# Designing an antibody Fv against a DUF861 protein

The target is a DUF861 domain-containing protein from Actinomycetes.

Target sequence (residues written without a prefix): MTPVDHDPVERFNVYTVLWSPFPEFGGQEAQLHRSDDGTRMAASFKLSGRHSWTLEYDDFFYVIAGRATVTVNERETFAVSTGDFCRLRQGMRVIFDMSDDFHEVSILIADGAFDHTEH

Starting Fv (heavy chain H: and light chain L:, each numbered sequentially): VH: QVQLQESGPGLVKPSETLSLTCTVSGGSIKGSRFLWGWIRQPPGKGLEWIGSIYYRGYTTYNPSLKSRVTISVDTSKNQFSLKMNSMTAADTAVYYCARERLYSSGRSVFAKGMYLDYWGQGTLVTVSS VL: QSALTQPPSVSGAPGQRVAISCTGSSANIGGGFYVHWYQQLPRTAPKLLIYGNDKRPSGVPDRFSGSQSGTSASLVITGLQPEDEADYFCQSEDNDYPATVFGTGTKVTVL

Structure prediction before any mutation:
């Protein structure tokens, strides 16, 4: 058995990553990492406007630029801006009302593998 | 396989509170990708979503009903429940419980909606004096 | 609040094609939310028919197909059969409210 000679560290600059369309949110995403079982991801997002979604993961995110007003489960409302760090929990429904320059990086963690498709 | 069954009174007096329970069998209410919902259908009319609950207790409600609806979950009994205050004749309907499955595309990490993959058989609730 | 708009009824003879529209807005279907469809046979609970715009769960015949474009979605039934006589509902989510929104419903009549 030949040992692995090299396992390079994945490195990214969130300002120079390759962006892909994120059509569900009318913005852009960059997936930085996805574990084999899909329970851990790292990604960066450039979004704007008012959007809602439900968390399939705990989302530990850091605001790189811009600001947003966040409403959680129709009860708690707060603002985030550059430098703020926030943990949203799996199962929460959120509404983000984001500035045009909103940019954040997320670590996404779920407590079990999931399948995006059902047949 | 998962089955859902509504239980509760079929007759409620005007101004009183409806209380329904949904019992989940064949699977756990603690599924991380599922929410648990209540839907109603007045006789001969369409479907109206009432609200949903995640097993950790997070709720979302239809804004038109929000002021008089409470949904709760009891994970030890594998059950979730609906309370609706101030019932009127307009609230006469078949009430369904359902399992809601979060949906996202294979590339997305944020669920943009959910679909209802299992429904209870429904229970008619009549509001009458 | 918004409901998704469907025609109240459509009809066809056995073997024919019928299509059911589901019309939304930029806040729901046009806001990136997926469309799901339910069949409700007389005196029964609704049953999932299509999810994720165009996907069929196990056991749903391939004569049922779904699509989405812009702010609208469509359910198509080809080879219409007498057992397809039912009410059909689309369902999605809204960026503002509510978290789940149903269409107004369409009765399919088989002539």

All structures here are computer models, and the effects on binding are predictions that no experiment has checked.

## Candidate 1: H:T59E/H:T60Y

With H:T59E/H:T60Y in CDR-H2, predicted binding is far weaker than for the starting design, which remains the current lead. Originally, H:T59 hydrogen-bonds to R75, while H:T60 rests against E74 and R93. The candidate cannot be placed reliably on the target. Possibly the glutamate is repelled by nearby E74, or the tyrosine is too bulky.

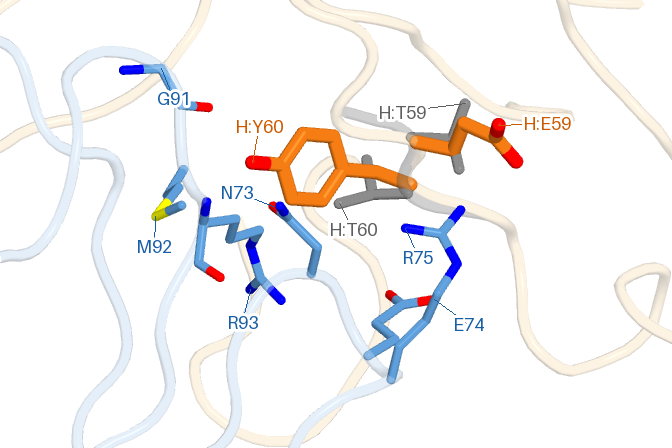
H:T59E/H:T60Y is laid onto the earlier pose, with old side chains in gray, new ones in orange, and target residues including E74, R75 and R93 in blue. Only one of the repeated predictions is pictured each time, with dashes for its possible hydrogen bonds; the discussion ignores those that don't recur across predictions.

## Candidate 2: H:M114L/L:F33N

Predicted affinity increases with H:M114L/L:F33N, making this the current lead. In CDR-H3, a methionine with no lasting target contact becomes a leucine that grazes T54 and R93. In CDR-L1, the smaller asparagine only brushes S52, where phenylalanine packed. Nearby, L:G31 gains a backbone hydrogen bond to H51, and L:N95 gains hydrogen bonding with R50. Removing the ring may let the light-chain loops settle closer, although neither change is tested alone.

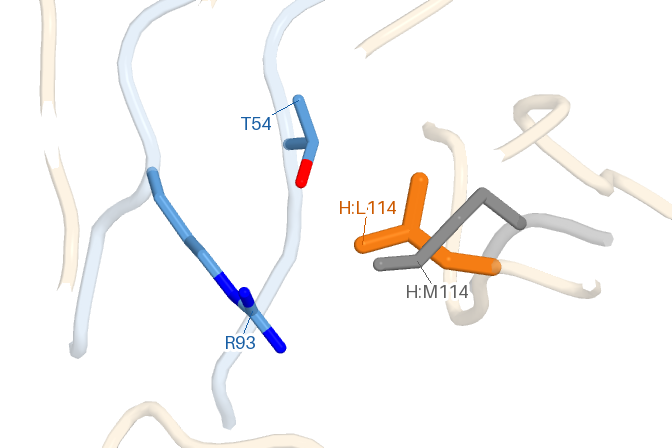
H:M114L is shown beside target T54 and R93.

## Candidate 3: H:Y58N/L:N95I

H:Y58N/L:N95I weakens predicted binding and is set aside. H:Y58 exchanges its packing against G91 and M92 for a hydrogen bond to the G91 backbone. Isoleucine at L:95, in CDR-L3, still lies against R50 and H51 and reaches target I95, but the hydrogen bonds to R50 and S52 disappear. This target strand seems to suit a polar partner, though losing the tyrosine ring may also contribute.

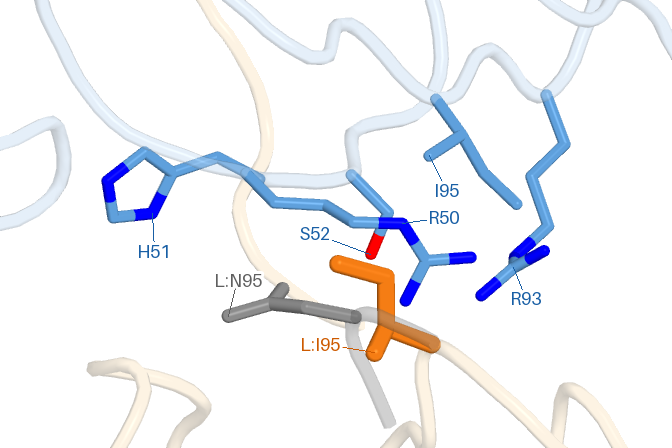
L:N95I appears with target R50, H51, S52 and I95.

## Candidate 4: H:S104H/H:G106L/L:Y34G

Predicted affinity is about the same with H:S104H/H:G106L/L:Y34G, so the current lead stays. Histidine at H:104 packs against and hydrogen-bonds to E56, which the serine only skimmed, and H:L106 comes just within reach of E24 and T117. Glycine at L:34 gives up the tyrosine's hydrogen bond and packing with E24. A gain at one glutamate may offset a loss at the other.

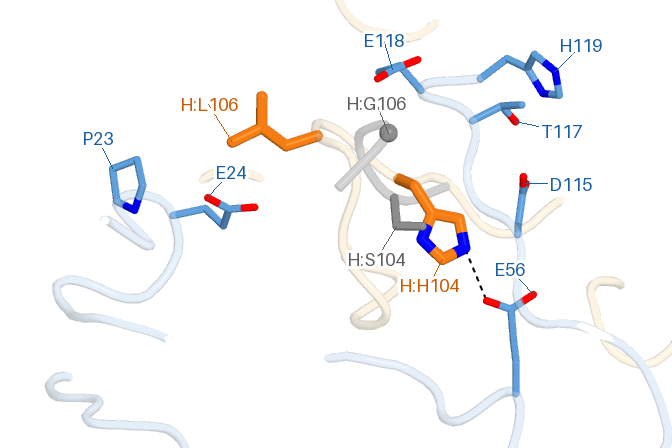
H:S104H/H:G106L is drawn near target E24, E56 and T117.

## Candidate 5: H:T60L/H:F110L/L:K55Y

Predicted affinity decreases sharply with H:T60L/H:F110L/L:K55Y, and the changes are dropped. In the current lead, H:F110 sits among the aromatic rings of F22, F25, F45 and W53, H:T60 meets E74 and R93, and L:K55 has no stable contact. No dependable binding arrangement emerges for the candidate. Leucine may underfill the aromatic pocket at H:110 or suit the charged neighbors of H:60 poorly.

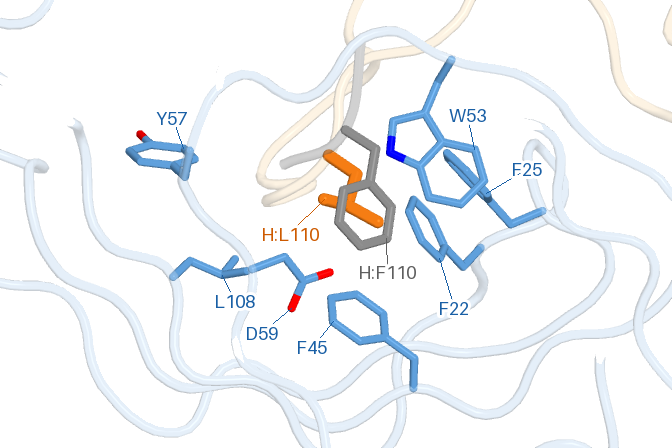
H:F110L is shown among target F22, F25, F45 and W53.

## Candidate 6: H:S32I/H:Y61L

H:S32I/H:Y61L gives much weaker predicted binding and is not kept. H:S32, in CDR-H1, lightly touches Q90 and D111, while H:Y61 hydrogen-bonds to E74 through its backbone, as leucine could in principle also do. The candidate's placement is uncertain, and these modest contacts do not explain so large a loss.

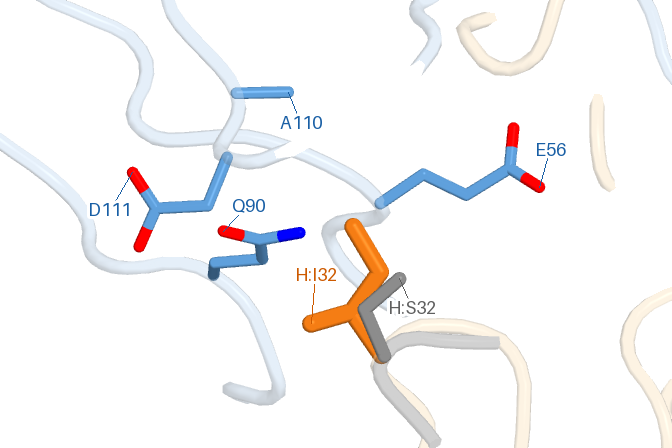
H:S32I is overlaid on the earlier pose near target Q90 and D111.

## Candidate 7: H:R33M/H:L102V

A large decrease in predicted affinity follows H:R33M/H:L102V, leaving the current lead in place. There, H:R33 hydrogen-bonds to T117 and the D115 backbone, and H:L102 lies against T54 and E56. Methionine lacks arginine's hydrogen-bond donors, and valine has less reach than leucine. Either could matter, but the modeled complex is too uncertain to show the new contacts.

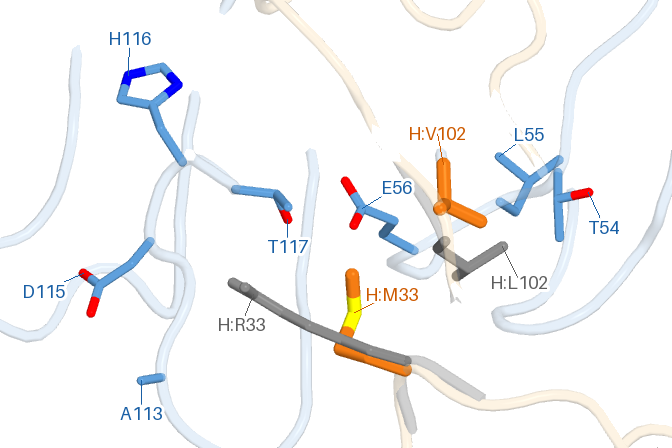
H:R33M/H:L102V is placed on the earlier pose with target T54, E56, D115 and T117.

## Candidate 8: H:S52W/H:Y58T/H:F110A

Predicted binding is far weaker for H:S52W/H:Y58T/H:F110A, which is discarded. The changes remove the ring covering G91 and M92 and the ring filling the aromatic pocket. They also put a large tryptophan at H:52, where serine has no persistent target contact. With no trustworthy pose available, lost packing and crowding within the antibody are both plausible causes.

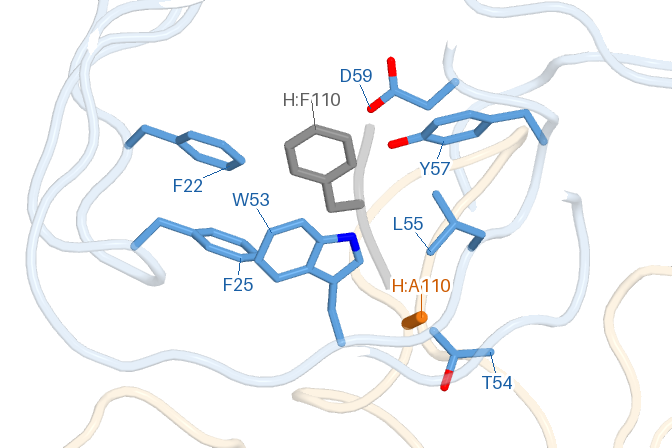
H:F110A is superimposed on the earlier pose beside target F22, F25 and W53.

## Candidate 9: H:S52P/H:L102K/H:Y103F

H:S52P/H:L102K/H:Y103F greatly decreases predicted affinity, so the current lead stands. Of the original residues, only H:L102 consistently touches the target, at T54 and E56. Lysine might seem a match for E56, yet the candidate finds no well-defined pose. Leucine's shape may matter more than charge here, or proline may distort CDR-H2.

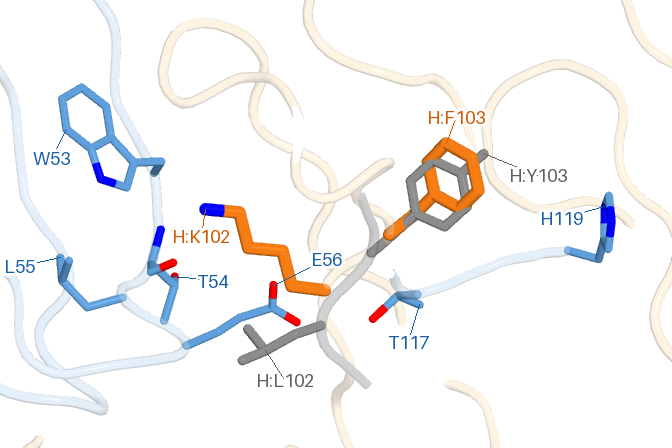
H:L102K/H:Y103F is laid onto the earlier pose near target T54 and E56.

## Candidate 10: L:G31A/L:G32R/L:Y51F

With L:G31A/L:G32R/L:Y51F, predicted binding becomes much weaker, and none of the changes is retained. The backbone hydrogen bond from L:31 to H51 is lost, as is that from L:D94 to S52. Arginine at L:32 packs against P23 and E24, where glycine only grazed E24, while framework position L:51 stays peripheral. Glycine allows backbone shapes that other residues resist, so replacing it may disturb the loop's fit.

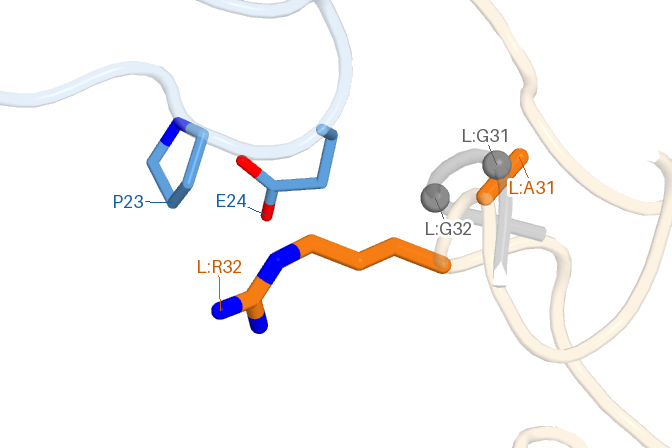
L:G31A/L:G32R appears beside target P23 and E24.

## Candidate 11: H:L35P/H:Y54F/H:Y58A

Predicted affinity decreases steeply for H:L35P/H:Y54F/H:Y58A, which is rejected. H:35 loses contact with T54, H:54 with Q90 and H:58 with M92, although the latter two still meet G91. The antibody shifts on the target, and H:T60, H:L102 and H:A111 also lose packing. Such scattered losses suggest a disturbance of loop structure, perhaps involving the proline.

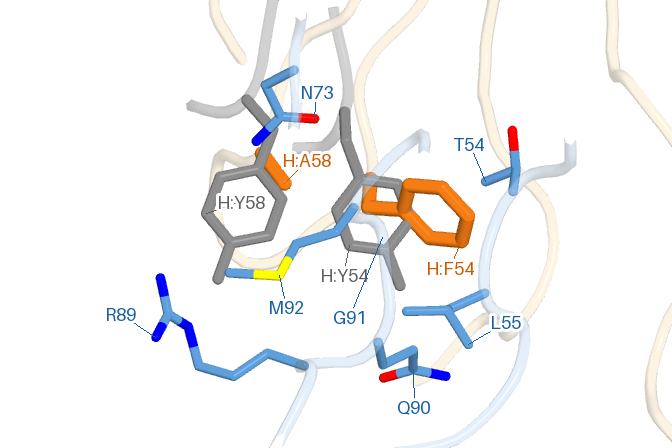
H:Y54F/H:Y58A is drawn with target Q90, G91 and M92.

## Candidate 12: H:T59I/H:G106A/H:L114V

H:T59I/H:G106A/H:L114V gives stronger predicted binding and becomes the current lead. Where threonine only brushed N73, H:I59 forms a backbone hydrogen bond to it. H:106 still has no stable contact, and H:114 loses its faint ones. Elsewhere, H:T60 gains packing with N73 and H:F34 with E118, and H:S104 hydrogen-bonds to E56, though H:L102 no longer packs there. Since the new side chains add no contacts themselves, the benefit may come from loop positioning.

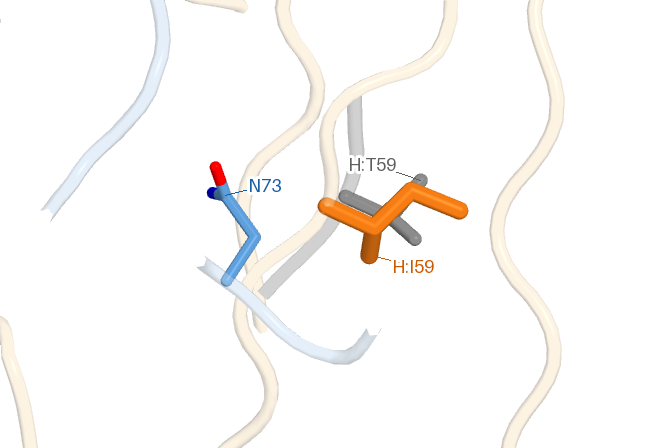
H:T59I is shown next to target N73.

## Candidate 13: H:L35Y/H:V114L/L:P98L

H:L35Y/H:V114L/L:P98L leaves predicted affinity essentially unchanged and is not adopted. None of the old residues steadily engages the target, whereas all the new ones do. H:Y35 hydrogen-bonds to N73 and the G91 backbone, L:L98 lies against N73, V94 and I95, and both join H:L114 in packing around R93. However, H:F34 loses E118, H:T60 loses N73, and L:E93 loses its hydrogen bond to S52. These losses may cancel the gains.

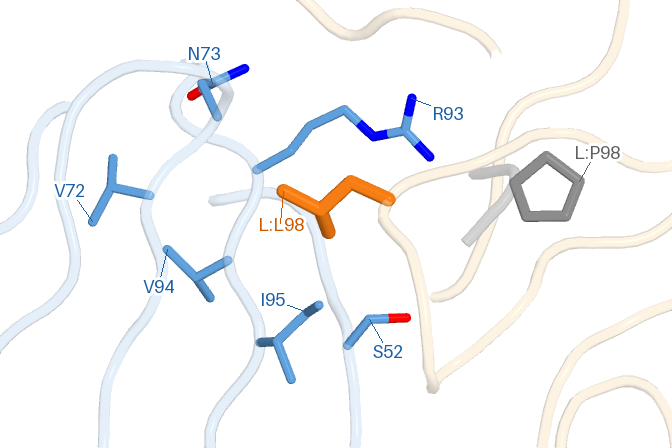
L:P98L is shown near target N73, R93, V94 and I95, with the old binder laid onto the new pose.

## Candidate 14: H:S28R/H:Y58S/H:R107E

Predicted binding is weaker with H:S28R/H:Y58S/H:R107E, so the current lead is kept. Serine at H:58 scarcely reaches the G91 and M92 surface that tyrosine covered. H:107 loses its backbone hydrogen bond to Q31, while H:28 has no lasting contact before or after. The result fits a role for the H:Y58 ring, although the charge reversal at H:107 could also be costly.

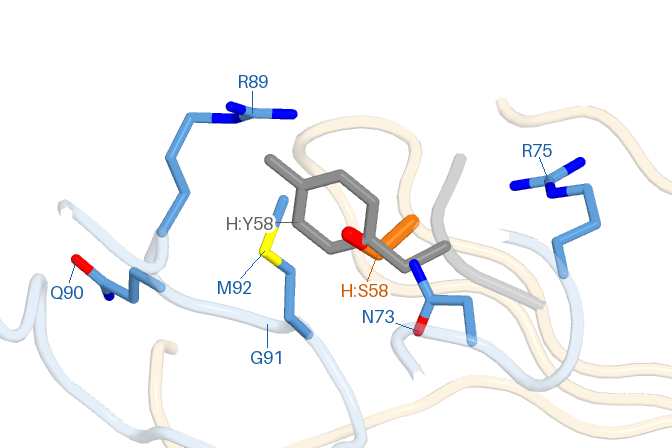
H:Y58S appears with target N73, G91 and M92.

## Candidate 15: H:G31W/L:N95K/L:Y97A

For H:G31W/L:N95K/L:Y97A, predicted affinity decreases greatly, and the changes are left behind. Tryptophan at H:31 packs against H116, where glycine only skimmed E118. Lysine at L:95 keeps the hydrogen bond to the R50 backbone but loses packing with H51, and alanine at L:97 no longer reaches I95. Thinner CDR-L3 packing and a positive charge near R50 may outweigh the tryptophan's new contact.

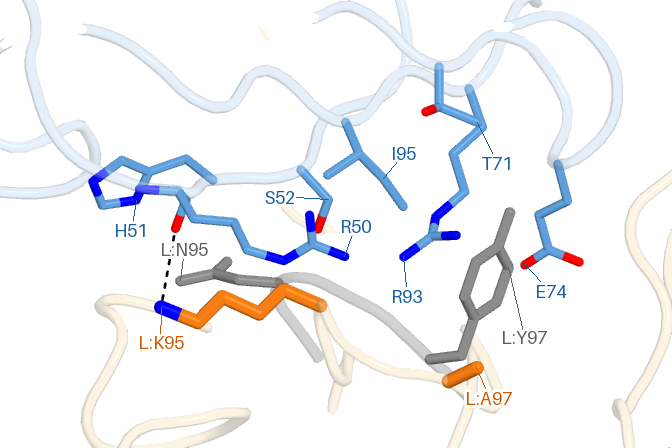
L:N95K/L:Y97A is drawn beside target R50, H51 and I95.

## Candidate 16: H:R56L/H:S108K/H:K112L

H:R56L/H:S108K/H:K112L makes predicted binding far weaker and is not carried forward. Replacing H:R56 removes a like charge near R89, but also a salt bridge to D111 and a hydrogen bond to the Q90 backbone. H:108 trades light contact with F22 and F25 for packing against H116. Leucine at H:112 meets E24 and F25 but cannot donate lysine's hydrogen bond to the S52 backbone. The added packing probably fails to replace these polar links.

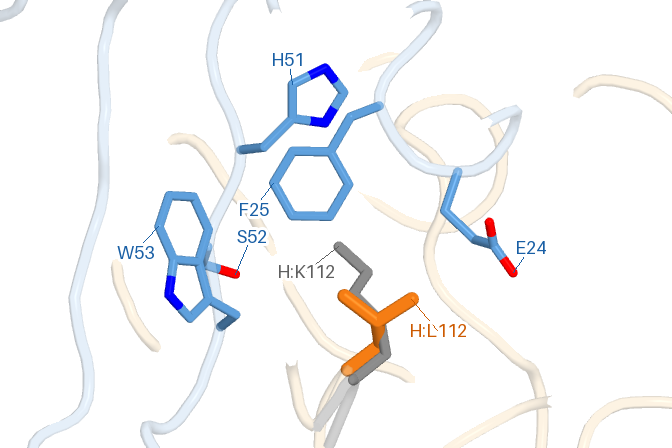
H:K112L is shown with target E24, F25, H51 and S52.

## Candidate 17: H:R33K/H:V114L/L:P98L

With H:R33K/H:V114L/L:P98L, predicted affinity increases, and this becomes the current lead. H:L114 packs against R93, and L:L98 against N73, R93, V94 and I95, where valine and proline had no stable contact. H:K33 gives up arginine's salt bridge to E56 and packing with target F114, while H:L35 gains packing with R93. Candidate 13 has the same new leucines without a net benefit, so the difference could reflect keeping H:L35, introducing H:K33, or both.

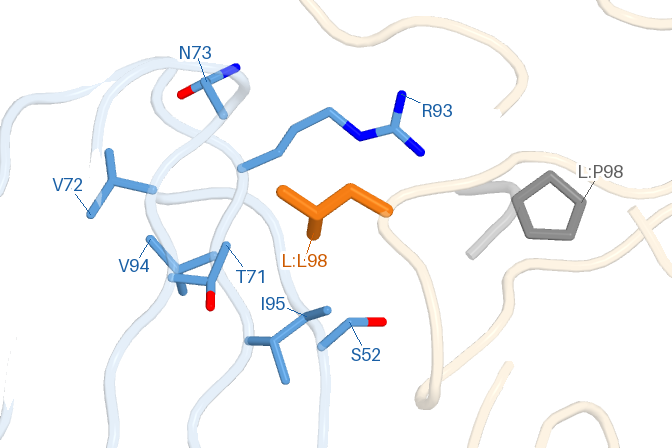
L:P98L appears against target N73, R93, V94 and I95, with the old binder superimposed on the new pose.

## The resulting design

Candidate 17 is the best overall, with far stronger predicted binding than the starting design and a confidently modeled interface. It carries H:R33K/H:T59I/H:G106A/H:M114L/L:F33N/L:P98L.

Final sequence: VH: QVQLQESGPGLVKPSETLSLTCTVSGGSIKGSKFLWGWIRQPPGKGLEWIGSIYYRGYITYNPSLKSRVTISVDTSKNQFSLKMNSMTAADTAVYYCARERLYSSARSVFAKGLYLDYWGQGTLVTVSS VL: QSALTQPPSVSGAPGQRVAISCTGSSANIGGGNYVHWYQQLPRTAPKLLIYGNDKRPSGVPDRFSGSQSGTSASLVITGLQPEDEADYFCQSEDNDYLATVFGTGTKVTVL

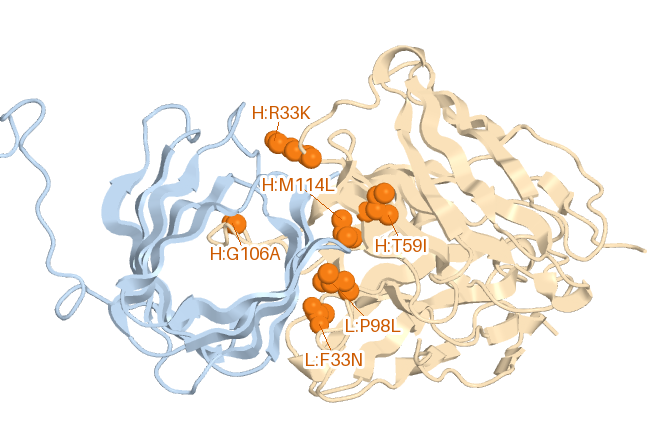
The whole final complex shows the target in pale blue and the binder in pale orange, with side chains that differ from the start as orange spheres.

## What this target wants from a binder

Because every candidate combines changes, preferences at single positions are inferences. The predictions favor a hydrophobic center in CDR-H3: aromatic H:F110 among F22, F25, F45 and W53, H:V109 against M41, Y57 and L108, and H:L102 over T54 and E56. Alongside them, the H:A111 backbone pairs with that of T54.

In CDR-H2, they favor tyrosines at H:54 and H:58 over Q90, G91 and M92, a small polar threonine at H:60, and backbone hydrogen bonds from H:I59 and H:Y61 to the N73–E74 loop. Around R93, the favored combination is leucine at H:35, H:114 and L:98, with L:E93 supplying the opposite charge.

The remaining sites appear to call for matched polar groups: L:N95 and L:D96 along R50 to S52, H:K112 at H51 and S52, L:Y34 at E24, and H:R56 at D111.

The predictions argue against shrinking H:Y58 or H:F110, enlarging H:T60, replacing H:L102 or the glycines at L:31 and L:32, and putting proline at H:35 or H:52. They also discourage trading the polar side chains at H:56, H:112 and L:95 for hydrophobic ones, even when new packing appears.